Nanobody substitutions against a bacterial flavodoxin

Flavodoxin target: MSNGKIGIFFGTETGTTRLIAKKIHKLLGADLADKPVNVNRIQAADLLQYDALILGTPSYGVGDIPGLSAGCLERNWEEFLAQFGQPDLTGKRIAFFGLGAQERYADRFASSLMALYTLFKNLGADMVGDWSTDGYTFEHSASVVEGRFVGLVIDQRTQGMHTEERLRTWVEQVKPLLLETLTSSQAADNLQGATA

Starting nanobody: QVQLQESGGGLVQAGGSLRLSCAASGYISSIPIMGWYRQAPGKEREFVAAIKTDGRIRYADSVKGRFTISRDNAKNTVYLQMNSLKPEDTAVYYCAAVDRATDGLDYWGQGTQVTVSS

This is the structural model for those sequences.
């Protein structure tokens, strides 16, 4: 089923989440990852063919899943998930990234990231790619668990100068974890040696 | 920091017209997407229309052909021309705007009442 690469999928309204996804793809390289695809252009099977995934979301303040009912102009995660059903994601490893504006939503920063993270975790996926809160100035975020964000948080409004470094650092952290899931589960023997 | 101010609501007889305006303040550059939502008493908020800076438009099926959205990018102002109004169009109309930096629908106005009498 898996094509042996990392799948990258995102929802977007204005293209900013797509831009971040494309930067992640460039950092991973085409040998390791397929080109990012907007979730409004796929069916569930297109995402489910991957065992290693990077998923991205725009911000929706109070934990709403982005979509038409949450006020999006374009179809987004909500419409994709309506056809997704409740597949068993056991054996898949997923890293999330999300956008936010910590000064605009200081009391709810990156809360939509948590909504999507929780959905995929509850379906059985192995969630990776937690991220330090160092250097952020938010008051509260539902996406902080035990002192860390559940995924990468990007603030283009107030901290855009940090985005490239944050992306590079995060990709270097999640890449080995995602590549681990692409090796045979029966052989789960030699992650470092299996994919050289 | 960005504020949306709606205007133009009111009472109108069925078959009549109203023009809503929504001005964004506190923003230096063009807002990529602006739109209108409405909420009738006891009902969920619903999408009405939205327009991108490049002129692309989406309408809800219930208003297509009767409502026209337009925008003035230089003023960050969006308009909703509502023609052939029906009692079912009675609602509070909210202006909404997308923030490019968050790629999400982050700004809402306080709403303006539209009442269509039969």
């Amino acid at each position: 089923m898996s094509n042996g690469k990392i799948g990258i999928f995102f929802g977007t309204e204005t293209g900013t989440t797509r831009l971040i996804a494309k930067k992640i793809h460039k950092l991973l390289g085409a040998d390791l990852a397929d080109k990012p695809v907007n979730v409004n252009r796929i069916q569930a099977a297109d995402l489910l063919q991957y065992d290693a995934l990077i998923l991205g979301t725009p911000s929706y303040g109070v934990g709403d899943i982005p979509g038409l009912s949450a006020g999006c102009l374009e179809r987004n995660w909500e419409e994709f998930l309506a056809q997704f059903g409740q597949p068993d994601l056991t054996g898949k490893r997923i890293a999330f990234f999300g956008l936010g504006a910590q000064e605009r939503y200081a009391d709810r920063f990156a809360s939509s990231l948590m909504a999507l993270y929780t959905l995929f975790k509850n379906l059985g996926a192995d969630m990776v790619g937690d991220w330090s809160t160092d250097g952020y100035t938010f008051e509260h975020s539902a996406s902080v668990v035990e002192g860390r964000f559940v995924g990468l948080v990007i603030d283009q409004r107030t901290q855009g100068m940090h985005t490239e470094e944050r992306l590079r650092t995060w990709v270097e952290q999640v890449k080995p974890l995602l590549l681990e899931t692409l090796t045979s589960s029966q052989a789960a023997d030699n992650l470092q040696g299996a994919t050289a | 920091q960005v504020q949306l101010q709606e205007s133009g609501g009111g009472l109108v007889q069925a078959g009549g017209s109203l023009r809503l305006s929504c001005a964004a303040s506190g923003y230096i550059s063009s807002i990529p997407i602006m739109g209108w939502y409405r909420q009738a008493p006891g009902k969920e908020r619903e999408f009405v229309a939205a327009i991108k800076t490049d002129g692309r438009i989406r309408y809800a099926d219930s208003v297509k052909g009767r409502f026209t959205i337009s925008r003035d990018n230089a003023k960050n102002t969006v308009y909703l021309q509502m023609n052939s109004l029906k009692p079912e169009d009675t609602a509070v109309y909210y202006c909404a705007a997308v923030d490019r930096a968050t790629d999400g629908l982050d700004y809402w106005g306080q709403g303006t009442q539209v009442t269509v009498s039969s």

The site consisted mostly of target loops, at T12–G15, P58–V62, G71–E74, G100–Y105 and Q156–R157, along with helical residues such as T16, T17 and L68–A70. The nanobody met it with all three CDRs and some framework. Numbering is sequential along each chain and follows no antibody scheme.

Each variant was built on, and compared with, the best design so far, called the parent. Substitutions were always in the binder. All structures and binding effects were model predictions, and experiments might show something different.

1. V98I, in CDR3, left predicted binding unchanged. Binder V98 had rested against target T14, whereas isoleucine only grazed target E13, T14 and Y60. Binder R100 gained a hydrogen bond to the target T14 backbone, but the extra carbon brought no evident net benefit. The parent was kept.

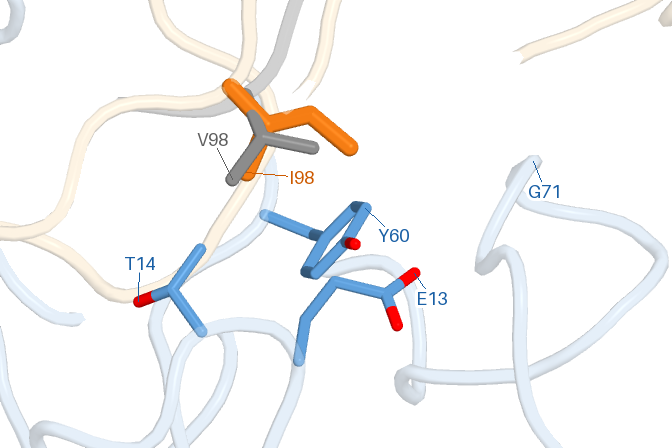
V98I beside target E13, T14, Y60 and G71, with the old side chain gray, the new one orange and target residues blue. Only one of the repeated predictions is pictured each time, with dashes for its possible hydrogen bonds; some don't hold up in repeat predictions, and the text doesn't count them.

2. I33F, in CDR1, had a neutral predicted effect. The ring kept isoleucine's contacts with target E13 and L73 but lost T14. Binder Y37 gave up a hydrogen bond to the target G71 backbone and touched A70, while binder W108 reached target Y105. These shifts may have cancelled, and the parent stayed.

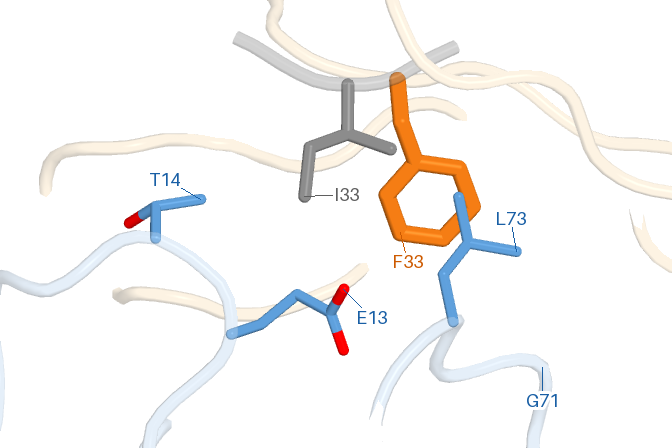
I33F with target E13, T14, G71 and L73.

3. Y27F+D103N, in CDR1 and CDR3, was predicted to bind much worse and was dropped. Binder Y27 had made no lasting target contact. Binder D103 had hydrogen-bonded to target T12, T14 and T17 and to the backbone of E13, T14 and T17. The variant could not be placed reliably. D103N was the likelier cause, although this pair alone could not prove it.

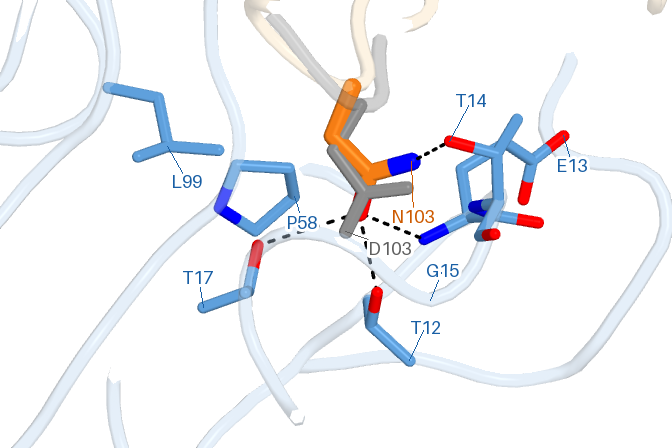
D103N with target T12–G15, T17, P58 and L99.

4. D103N alone greatly reduced predicted binding, again leaving no dependable pose, so the parent remained. Asparagine is close to aspartate in size but has no charge. A loop offering backbone NH groups and threonine hydroxyls is well suited to an anion, which suggested that the carboxylate anchored CDR3.

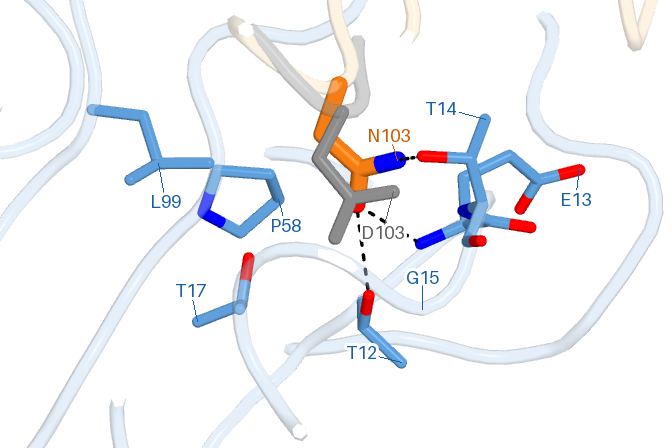
D103N near target T12–G15, T17, P58 and L99.

5. With L105T, in CDR3, predicted binding was unchanged. Binder L105 had lain against target Y60, while the smaller, more polar threonine only brushed target Y60 and G71. Close contact from leucine therefore seemed dispensable. The substitution was not kept.

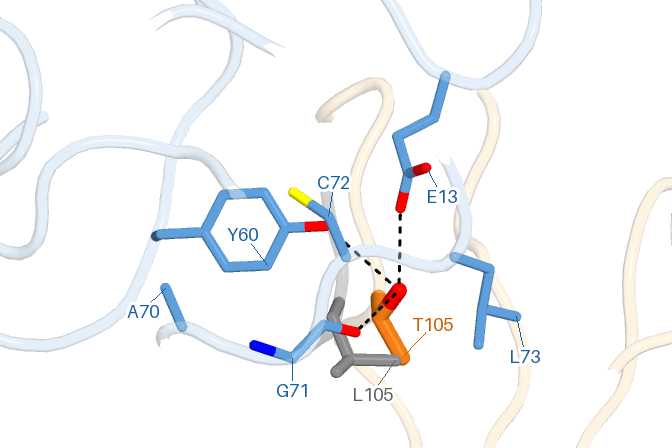
L105T with target E13, Y60 and A70–L73.

6. D103K made predicted binding much weaker and was discarded. No credible pose emerged. Lysine is longer, positive and a hydrogen-bond donor, so it probably could not replace a carboxylate that accepted bonds from the target's T12–T17 segment.

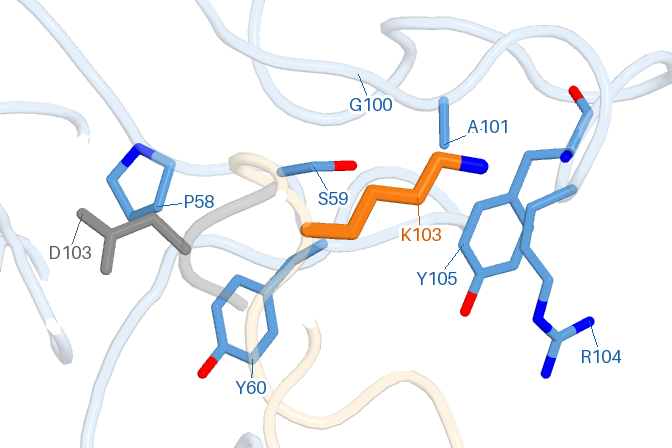
D103K overlaid on the parent's pose, with target P58–Y60, G100, A101, R104 and Y105.

7. For A50L+K52R+D103N, the predicted effect was strongly negative. In CDR2, binder A50 and K52 had both touched target L73, and K52 had formed a salt bridge with target E74. The variant's placement was uncertain, and it was set aside. Because D103N alone had caused a similar loss, the two CDR2 substitutions could not be judged.

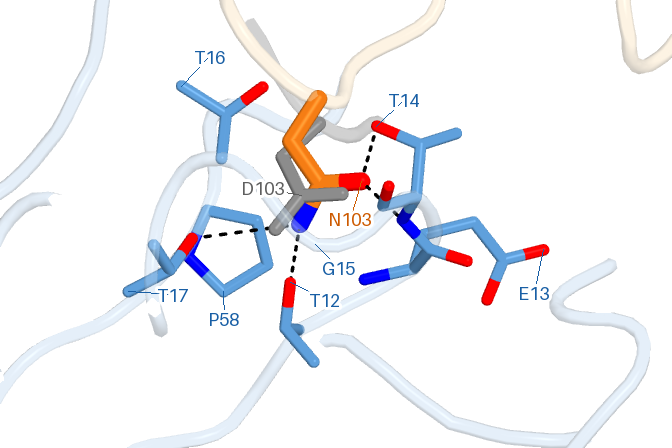
D103N with target T12–T17 and P58.

8. A101G, in CDR3, improved predicted binding and gave a new parent. Binder A101 had sat against target Q156 and R157, whereas glycine only skimmed target T16, L99 and Q156. Binder R100 gained a hydrogen bond to the target T14 backbone, and binder K52 lost its salt bridge with target E74. These contacts did not readily explain the gain. Glycine's backbone freedom may have helped this version of the loop settle.

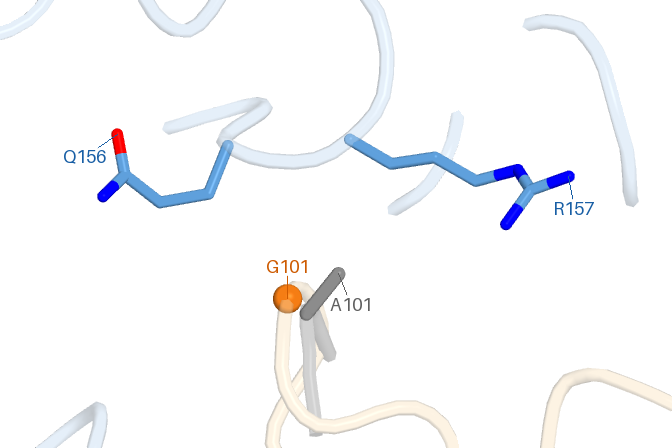
A101G with target Q156 and R157.

9. D103T+Y107V, both in CDR3, greatly reduced predicted binding and was not kept. Threonine removed the carboxylate held by target T12–T17, and valine removed a tyrosine that had touched target R104 and hydrogen-bonded to R157. No reliable pose was found. Losing the acid fitted the earlier results, but Y107V could also have contributed.

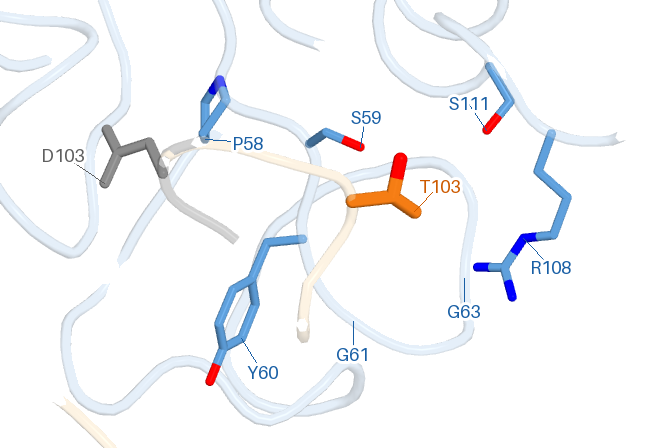
D103T overlaid on the parent's pose, with target P58–G61, G63, R108 and S111.

10. R58N+D103E, in CDR2 and CDR3, was predicted to bind better and became the parent. Binder N58 kept arginine's hydrogen bonds to the backbone of target L68 and C72, without its packing against L68 and L73. Binder E103 lost the bond to the target T14 side chain but added bonds to the G15 and T16 backbone and reached L99. Binder F47 met target A70, while binder Y37 lost packing with target G71, and binder A50 and K52 with target L73. The longer acid may have filled the loop better, though neither substitution was tested alone.

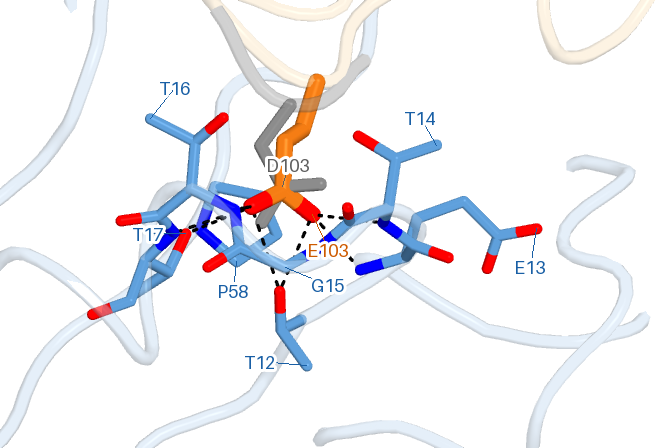
D103E with target T12–T17 and P58.

11. G101L+L105F+Y107W, all in CDR3, left predicted binding about the same. Binder L101 lay against target Q156 and R157, and binder F105 touched target G71 as well as Y60. Binder W107 contacted target R104 and R157 but lost tyrosine's hydrogen bond to R157. The added bulk seemed to be accommodated without a net gain, and the parent stood.

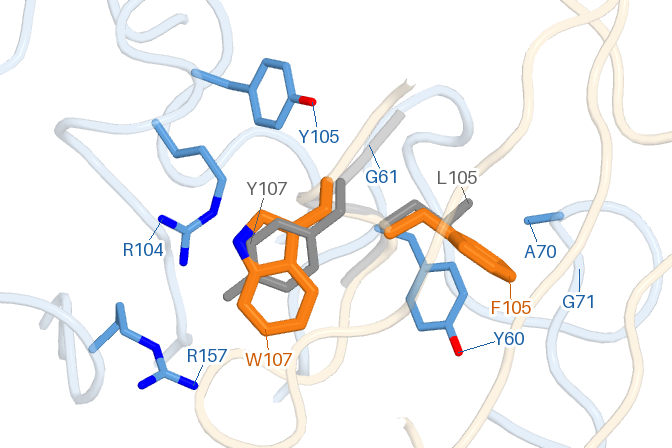
L105F and Y107W with target Y60, G61, A70, G71, R104, Y105 and R157.

12. With N58R+D106G, in CDR2 and CDR3, predicted binding was much weaker. Binder R58 regained packing against target L68 and L73. Binder G106 made a backbone hydrogen bond to target Y105, which aspartate had only grazed. Binder A50 and K52 returned to target L73, and K52 to E74, while framework Y37 and F47 lost their contacts with target A70. This exchange did not clearly explain so large a drop, and neither substitution could be singled out. The parent was retained.

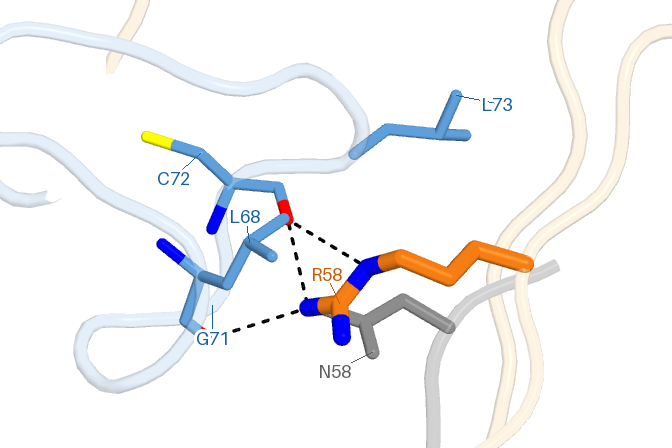
N58R with target L68 and G71–L73.

13. T102V+L105K+D106G, all in CDR3, had a strongly negative predicted effect and was dropped. Binder T102 had touched target G100 and A101 and shared a backbone hydrogen bond with target S59. Binder L105 had contacted target Y60, and binder D106 had been only loosely engaged. The variant had no trustworthy pose. Removing a hydroxyl or bringing lysine near the target's arginines might have hurt, but the causes could not be separated.

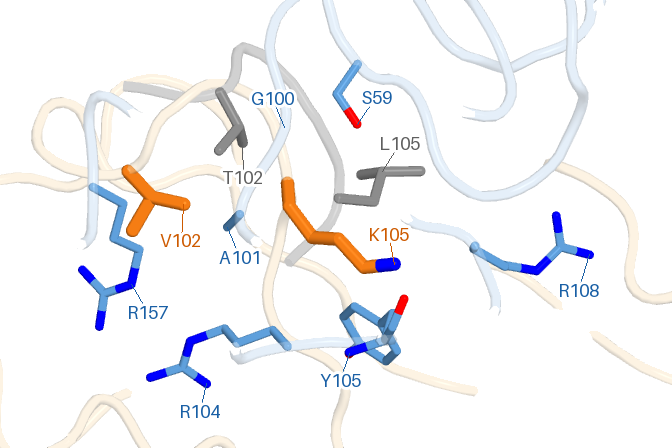
T102V and L105K overlaid on the parent's pose, with target S59, G100, A101, R104, Y105, R108 and R157.

14. R56L+Y107D, in CDR2 and CDR3, left predicted binding unchanged. Position 56 traded a salt bridge with target E74 for nonpolar contact with L73. Binder D107 formed salt bridges with target R104 and R157 and a backbone bond to Y105, while binder L105 lost contact with target Y60. An acid suited the arginines chemically, but gains and losses may have balanced. The parent stayed.

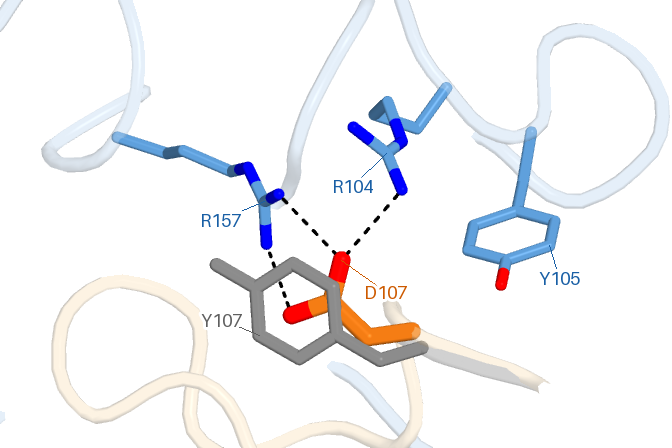
Y107D with target R104, Y105 and R157.

15. Predicted binding was stronger with R100V+G101I+D106G, all in CDR3, and this became the parent. Binder V100 kept the backbone bond to target T16 and added packing against T14. Binder I101 rested on target Q156 and R157, and binder G106 bonded through its backbone to target Y105. Binder D99 gained a salt bridge with target R104, although binder T102 lost its bond to target S59. The branched side chains may have fitted this surface well, but no substitution earned individual credit. D106G, also present in variants 12 and 13, was evidently tolerable in this setting.

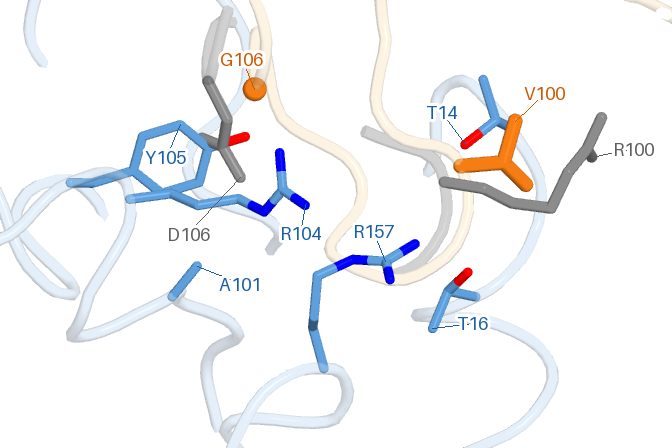
D106G and R100V with target T14, T16, A101, R104, Y105 and R157.

16. R56S+G104P+Y107W was predicted to bind much worse and was discarded. In CDR2, binder R56 had paired with target E74. In CDR3, binder G104 had made a backbone bond to target Y105, and binder Y107 had touched target R104. The variant could not be positioned reliably. Proline was the main suspect, since it restricts the backbone and lacks an NH, and since variants 11 and 14 had tolerated W107 and the loss of R56.

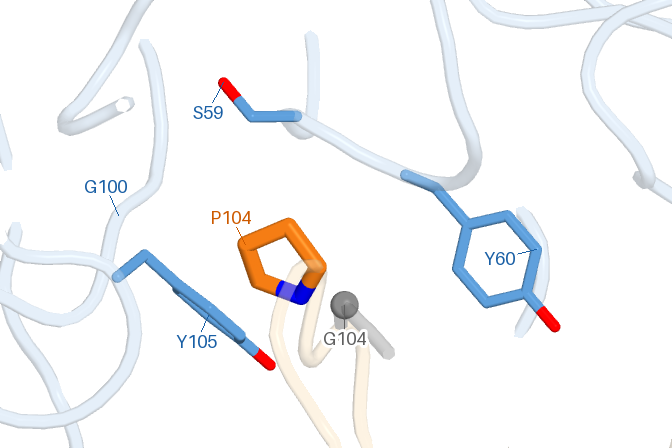
G104P overlaid on the parent's pose, with target S59, Y60, G100 and Y105.

17. A50G+I51N+T102S greatly reduced predicted binding, and the parent was kept. In CDR2, binder A50 had lightly touched target G71 and L73, and binder I51 had made no persistent contact. In CDR3, binder T102 had lain against target A101 and R157. No dependable pose remained. Asparagine at a usually buried position might have disturbed CDR2, or serine might have loosened CDR3, but neither was isolated.

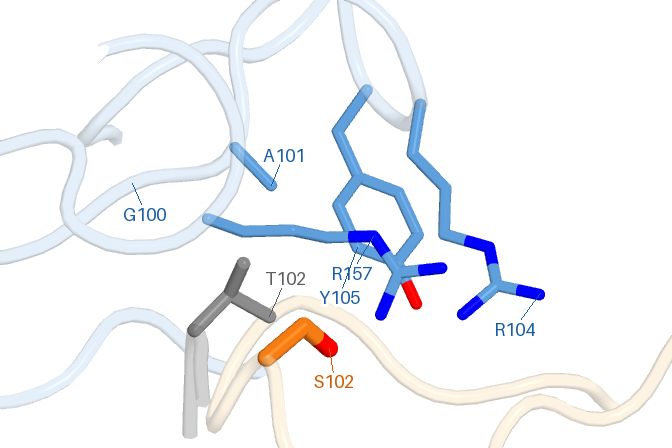
T102S with target G100, A101, R104, Y105 and R157.

The best design overall was variant 15, which differed from the start by R58N+R100V+A101I+D103E+D106G. It was predicted to bind much better than the starting nanobody, and its interface was modelled with confidence.

Final nanobody: QVQLQESGGGLVQAGGSLRLSCAASGYISSIPIMGWYRQAPGKEREFVAAIKTDGRINYADSVKGRFTISRDNAKNTVYLQMNSLKPEDTAVYYCAAVDVITEGLGYWGQGTQVTVSS

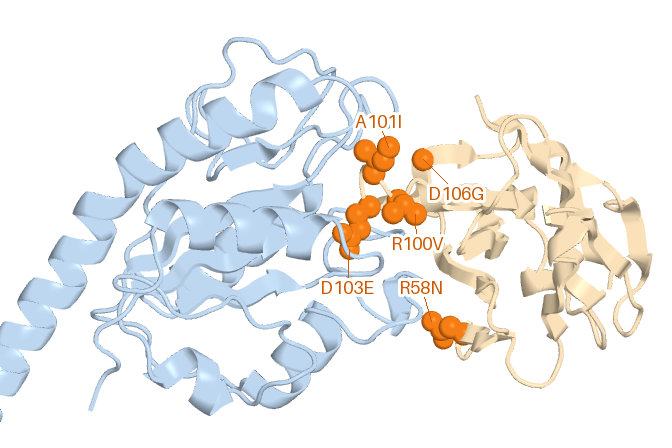
The final complex, with the target pale blue, the binder pale orange and side chains that differ from the start as orange spheres.

Above all, the predictions favored an acid at binder position 103, hydrogen-bonded into target T12–T17. Glutamate served in the best design, and every variant with asparagine, threonine or lysine there had much weaker predicted binding. Around this anchor, the favored CDR3 had D99 paired with target R104 and R157, nonpolar V100 against target T14, and I101 against target Q156 and R157, although glycine had also served at 101. Glycines at binder 104 and 106 offered backbone bonds to target Y105.

Outside CDR3, the favored design used N58 to bond to the backbone of target L68 and C72, basic K52 and R56 to pair with target E74, and I33, Y37 and F47 for packing. Binder positions 33, 98, 105 and 107 accepted some alternatives without a net predicted gain. The predictions argued most clearly against losing the acid at 103. On weaker evidence from combined substitutions, they also disfavored proline at 104, lysine at 105, a polar residue at 51, replacing T102 and restoring R58.